# Tuning a helical minibinder against a tetratricopeptide repeat protein

The target was a tetratricopeptide repeat protein from Gemmatimonadota, possibly a single domain of it. Its binding site was a mostly helical surface, where methionine, leucine and phenylalanine side chains lay among polar and charged ones.

Target sequence: MSTDRLATMRAMAAKQPNNALARFGLANELQKAGLLDEAATEFSAYLAMHDDEGNAWLRYADILHALGRHDEVRDAVTRGIDAAHRYGHSGLVAEFEERGY

Starting minibinder, 94 residues: RRRRETRRERRRRKRRARRQELRDLRFMLGFARQYRRTTRRERRERRRRRREGGEEEEEEEAEDAALERLIAALREAEEELVADMADRGVPPDQ

Backbone model:
Amino acid sequence: MSTDRLATMRAMAAKQPNNALARFGLANELQKAGLLDEAATEFSAYLAMHDDEGNAWLRYADILHALGRHDEVRDAVTRGIDAAHRYGHSGLVAEFEERGY
Amino acid sequence: RRRRETRRERRRRKRRARRQELRDLRFMLGFARQYRRTTRRERRERRRRRREGGEEEEEEEAEDAALERLIAALREAEEELVADMADRGVPPDQ
């Protein structure tokens, strides 16, 4: 992945601060670049403005776990499982359980 | 207590990860294309009013070039992942 992609995604997100898709896209590129603290910030912002069905909660939990932010991991897992149940995603619930956080 | 992951469990986890990566790429492509559409509409409306020129147009051209490079990179990544999944027998939606 090139830093050009990340720079472009940052610029797009800055120009559309209320666009949940922009926050998700930026968070994804930050995670792929290994910038986990920043990725956590952007996933948190996305999840605050969008009723995610659970997948982004799982991504967020994985990042928080890698960062050692365990109180926040537990909250993300609870919220992610709740969302997965509301949307009928039993396979996603199983993925949260497999993590064992 | 944590248990070691079996080989079968590891294969399943990897397949799910590939499917998730594909969904993420398609999501980002959709966003980038929507962003392009919105930006072109706003610039067209502004130019219809004849209020812009010069330095602002050069900045807009640079931004558009970067956006086109992003879309091209995301499309290439999607195509490569789909091909890789096909080679491994991993259907995109199963």

At the start, binder helix 1 laid F27, M28, F31 and Y35 against the target, while helix 2 contributed L67, L70 and a few charge pairs. Each round made one substitution in the working design, meaning the best design so far. All structures and outcomes were computed rather than measured, so read every effect on binding as a prediction.

## Round 1: F27→Y

As long as F27→Y was included, the binder was predicted to underperform the starting design. In helix 1, F27 had rested against target F24, and with tyrosine there was no reliable bound arrangement. The added hydroxyl may have been hard to accommodate on a rigid ring. Phenylalanine stayed.

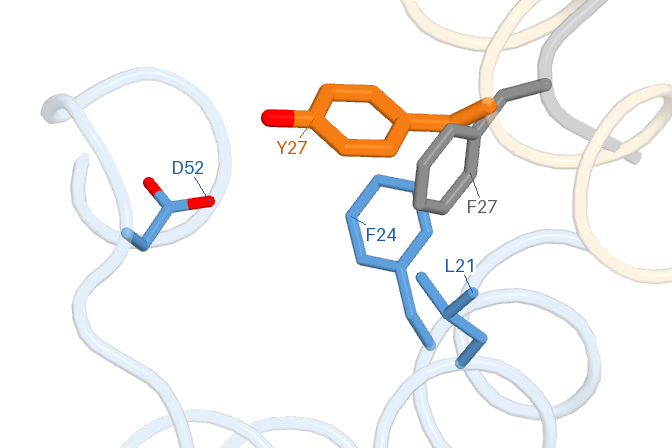
F27→Y near target L21, F24 and D52, with the old side chain gray, the new one orange and target residues blue. Throughout, dashed lines are the polar contacts of just the one model drawn; the text follows the consensus of the predictions, so the two can differ.

## Round 2: L70→T

Bottom line on L70→T: poorer predicted binding. From helix 2, L70 had reached target R5, T8, M9 and M12, whereas the threonine variant could not be placed with confidence. A shorter, more polar side chain probably covered that methionine-rich patch badly, and leucine was retained.

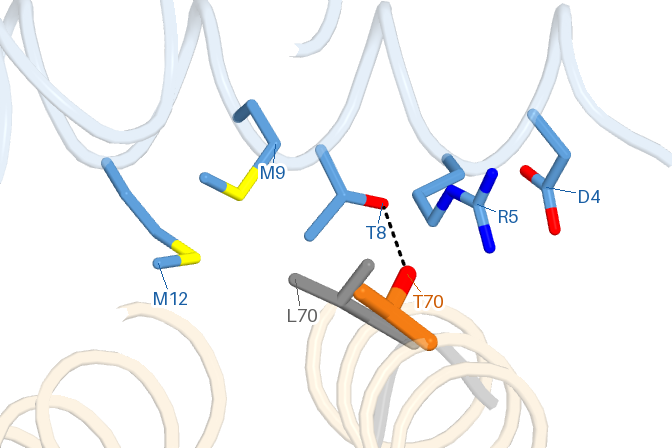
L70→T with target R5, T8, M9 and M12.

## Round 3: A66→R

Swapping in A66→R gave a weaker predicted binder. A66, on helix 2, had only grazed target T8, and arginine left the binding mode uncertain. There may have been too little room for a long, charged side chain. The substitution was dropped.

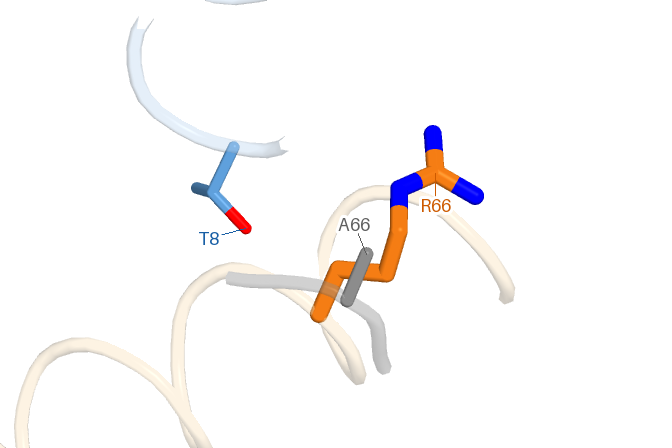
A66→R beside target T8.

## Round 4: A73→Y

With A73→Y included, the binder was predicted to track the working design closely. Both side chains leaned on target R5 from helix 2, but the binder shifted, separating its F31 from target M9 and its L67 from target M12. The ring brought no net benefit, so alanine stayed.

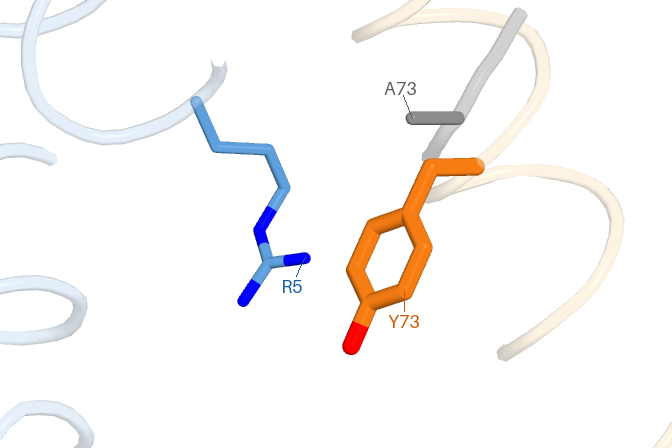
A73→Y beside target R5.

## Round 5: A77→E

Bottom line on A77→E: greatly improved predicted binding. Alanine at this helix 2 position had scarcely reached target R5, whereas glutamate formed salt bridges with target R5 and K32. Placing a negative charge between two positive groups likely anchored this part of the helix. E77 joined the working design.

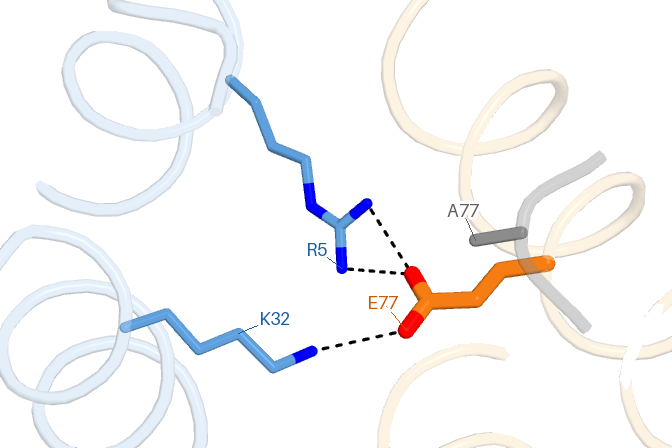
A77→E with target R5 and K32.

## Round 6: Y35→R

With Y35→R swapped in, predicted binding ended up far weaker. Y35, on helix 1, had lain against target M12 and Q16, and the arginine variant had no dependable placement. In this arrangement, the ring probably suited the methionine better than a charged group did. Tyrosine was kept.

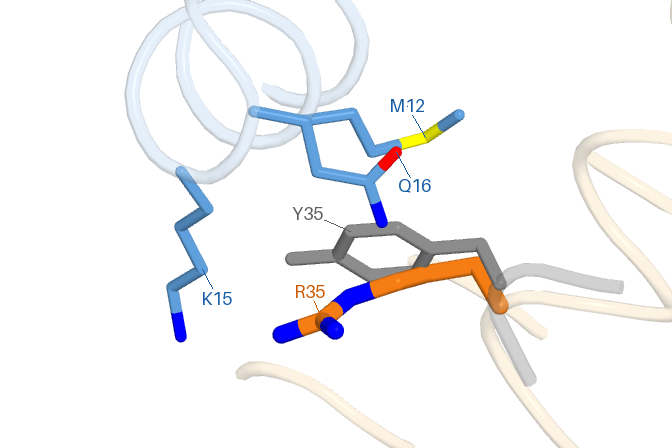
Y35→R with target M12, K15 and Q16.

## Round 7: A66→I

As long as it carried A66→I, the binder was expected to fall far short of the working design. Isoleucine made fuller contact with target T8, but binder D24 came away from target F24. Taken with the arginine result, this suggested that position 66 needed to be small, and alanine remained.

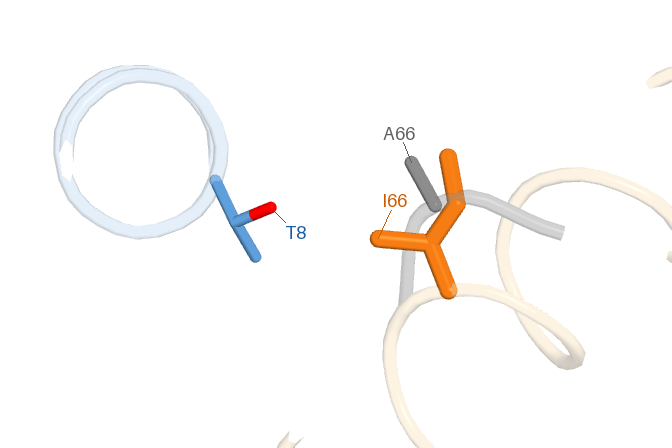
A66→I beside target T8.

## Round 8: A73→P

The verdict on A73→P: much poorer predicted binding. Proline, like alanine, only brushed target R5, while binder M28 traded target N28 for E29. Those changes explained little. More likely, proline distorted helix 2, since it lacks the backbone hydrogen that helical bonding requires. It was discarded.

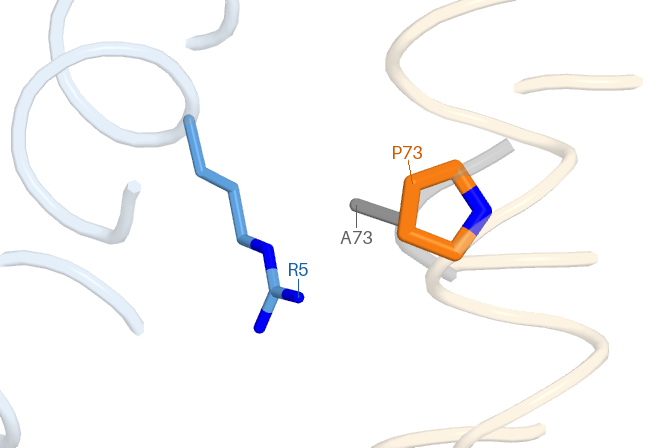
A73→P beside target R5.

## Round 9: M28→D

Swapping in M28→D left a far weaker binder in the prediction. M28, on helix 1, had nestled against target G25 and N28, whereas aspartate put a negative charge near target E29. Repulsion and lost nonpolar contact probably both contributed, and methionine stayed.

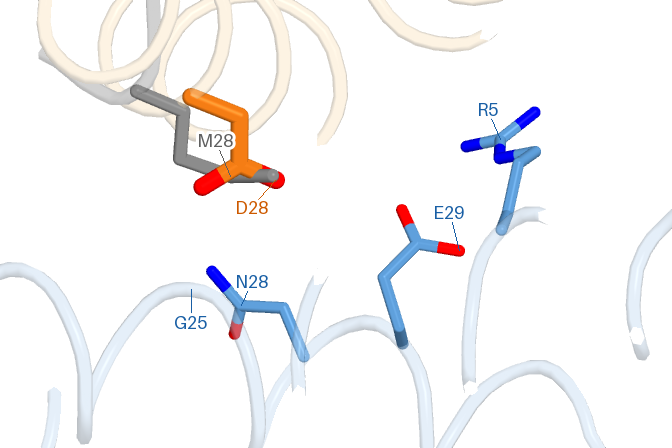
M28→D with target G25, N28 and E29.

## Round 10: L70→P

With L70→P present, the binder was predicted to trail the working design badly. Leucine's contacts with target R5, T8, M9 and M12 gave way to an uncertain complex. Proline presumably cost nonpolar coverage, as threonine had, and disrupted the helix as well. Leucine was kept.

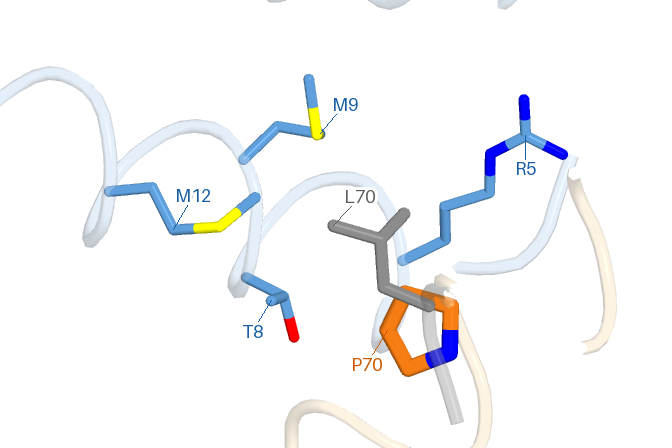
L70→P with target R5, T8, M9 and M12.

## Round 11: F27→Q

Bottom line on F27→Q: improved predicted binding. By now F27 sat against target L21, and glutamine preserved that contact. Binder M28 gained target M9 while losing N28, and binder E42 formed a salt bridge with target K15. The ring was evidently dispensable, and the benefit may have come from these adjustments elsewhere. Q27 was carried forward.

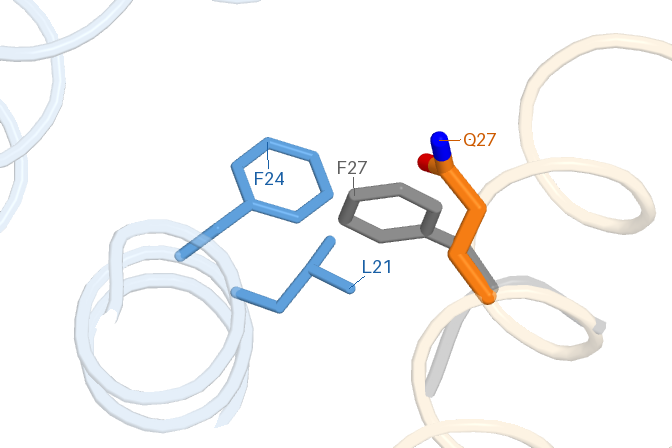
F27→Q with target L21 and F24.

## Round 12: F31→L

Once F31→L was swapped in, the design ended up a stronger predicted binder. On helix 1, F31 had touched target M12, N19, L21 and A22. Leucine instead met A20, L21 and F24 as the binder moved.

Binder R23 picked up target N55 and L92, and binder E5 left the like-charged target E98. On the other hand, binder R16 lost target G91 and its salt bridge to E95, and approached the positive R99. The smaller hydrophobic side chain apparently allowed a better overall seating, and L31 entered the working design.

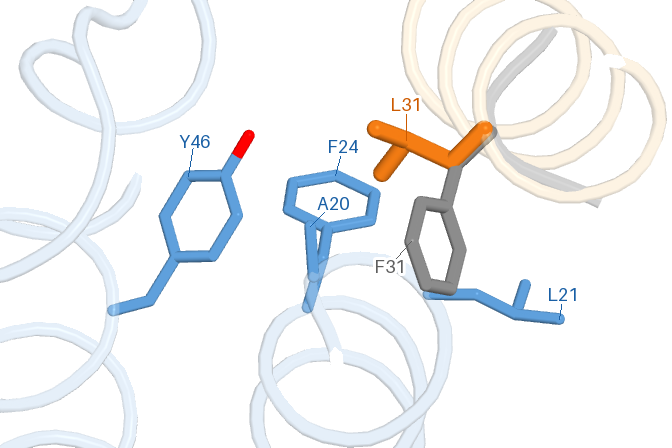
F31→L with target A20, L21, F24 and Y46, the old binder laid onto the new pose.

## Round 13: Q94→N

As long as Q94→N was included, modelled binding stayed close to that of the working design. Neither amide made lasting contact with the target from the binder's terminal loop, which probably explained the indifference. Glutamine remained.

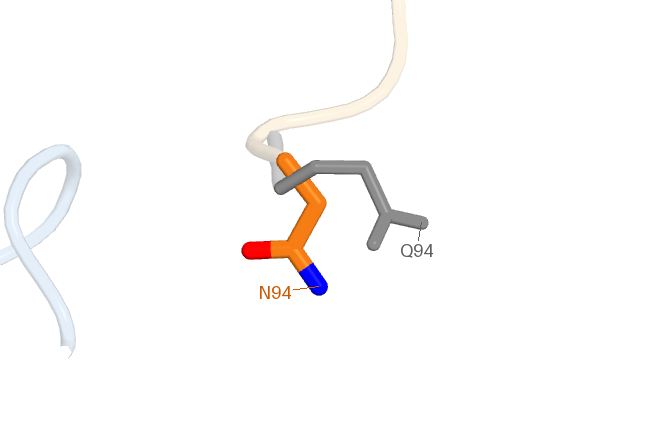
Q94→N, with no target residue close enough to draw.

## Round 14: M28→F

The upshot of M28→F: predicted binding essentially unaffected. Phenylalanine kept methionine's contacts with target M9, L21, F24 and G25 and added R5, but binder D24 lost its hydrogen bond and packing with target N28. Gain and loss may have cancelled, and methionine was retained.

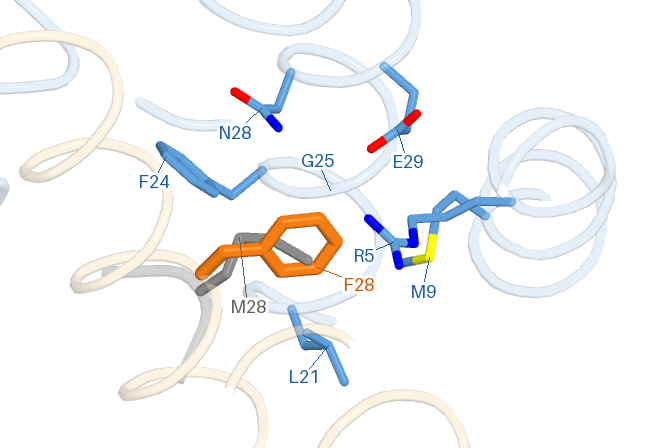
M28→F with target R5, M9, L21, F24, G25 and N28.

## Round 15: A73→D

Swapping in A73→D made predicted binding far weaker. Aspartate, like alanine, hardly reached target R5 and formed no salt bridge. The binder shifted, and despite some new contacts elsewhere, its R23 lost its packing against target N55 and L92. Aspartate's low helix propensity may have contributed, though the local contacts did not explain the shift. Alanine stayed.

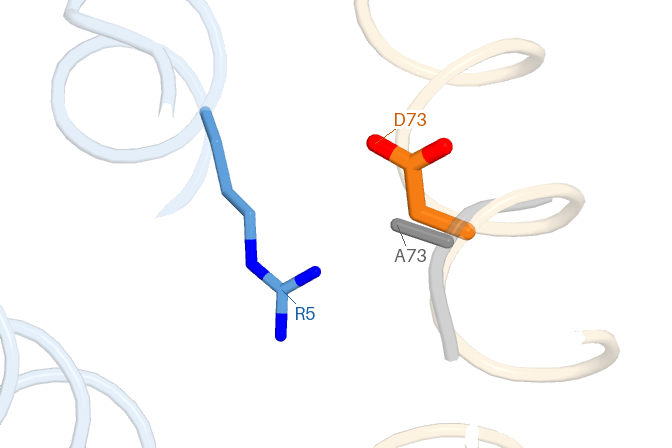
A73→D beside target R5, the old binder laid onto the new pose.

## Round 16: Y35→R

With Y35→R included in the updated working design, predicted binding held about level. Arginine preserved tyrosine's hydrogen bond to target Q16 and contact with N19, but not its contact with L21. Binder D24 also lost a hydrogen bond to target N28 and packing against R59.

Unlike in round 6, Y35 had not been resting on target M12, which may be why the same substitution was now tolerated. It was not adopted.

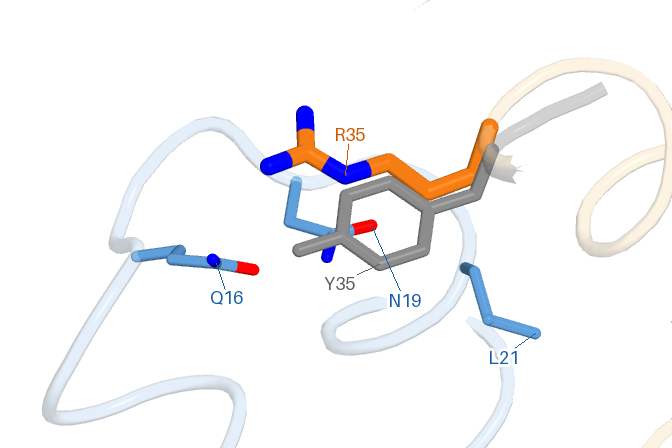
Y35→R with target Q16, N19 and L21.

## Round 17: L67→I

Bottom line on L67→I: no real change in predicted binding. Both isomers merely skimmed target L21 from helix 2, so moving the side chain's branch probably mattered little. The working design kept leucine.

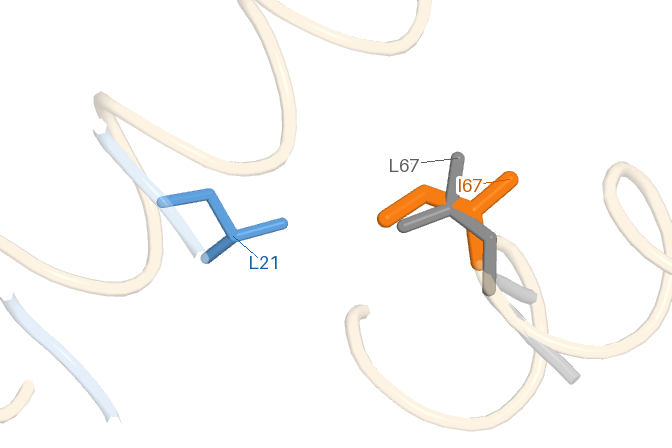
L67→I beside target L21.

## Round 18: R16→M

With R16→M swapped in, the binder was expected to bind much like the working design. On helix 1, arginine had pressed against the like-charged target R99, whereas methionine only brushed target E95 and E98. Binder R12 gained a salt bridge to target E98, while binder D24 lost packing against target R59. Better electrostatics perhaps just offset the lost contact, and arginine stayed.

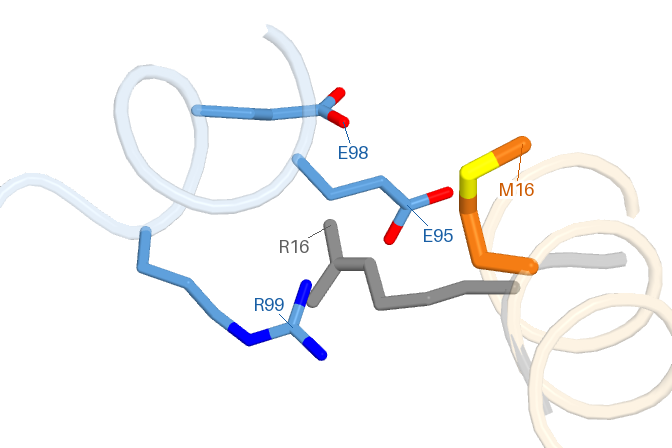
R16→M with target E95, E98 and R99.

## Round 19: R23→Y

As long as R23→Y was included, the binder was predicted to underperform by a wide margin. From helix 1, R23 had hydrogen-bonded to target N55, lain against N55 and L92, and paired with E95. Tyrosine kept only the packing with N55. The binder also shifted, and its D24 lost hydrogen bonds to target N28 and N55. A neutral ring apparently could not support this polar network, so arginine was retained.

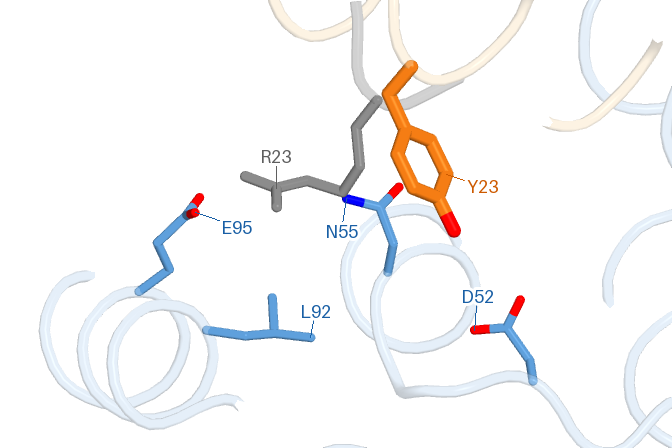
R23→Y with target D52, N55, L92 and E95.

## The final design and what this target wanted

The best design combined A77→E, F27→Q and F31→L. It had a confidently modelled interface and far better predicted binding than the start.

Final sequence: RRRRETRRERRRRKRRARRQELRDLRQMLGLARQYRRTTRRERRERRRRRREGGEEEEEEEAEDAALERLIAALREEEEELVADMADRGVPPDQ

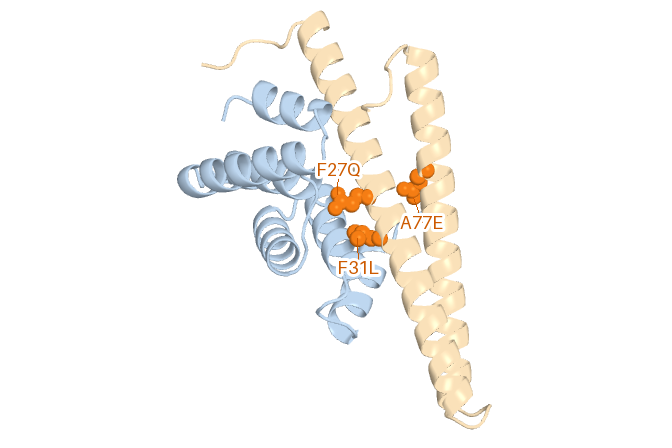
The final complex, with the target pale blue, the binder pale orange and the substituted side chains as orange spheres.

The predictions favored a hydrophobic center, with binder M28, L31 and L70 together covering target M9, L21 and F24. Leucine beat phenylalanine at 31, while 28 accepted either methionine or phenylalanine.

Beside that center, they favored a polar network. Binder R23 paired with target E95, binder D24 paired with target R59, and binder Q27 hydrogen-bonded to target Y46, D52 and N55. On helix 2, E77 met target R5, while binder E59 and E63 met target K15. The roles of D24, E59 and E63 rested on contacts alone, since none was substituted.

Binder positions 16, 67 and 94 tolerated the changes tried, and 35 accepted arginine only in the later arrangement. The predictions disfavored proline within helix 2, threonine at 70, bulk at 66, aspartate at 28 or 73, and tyrosine at 23 or 27.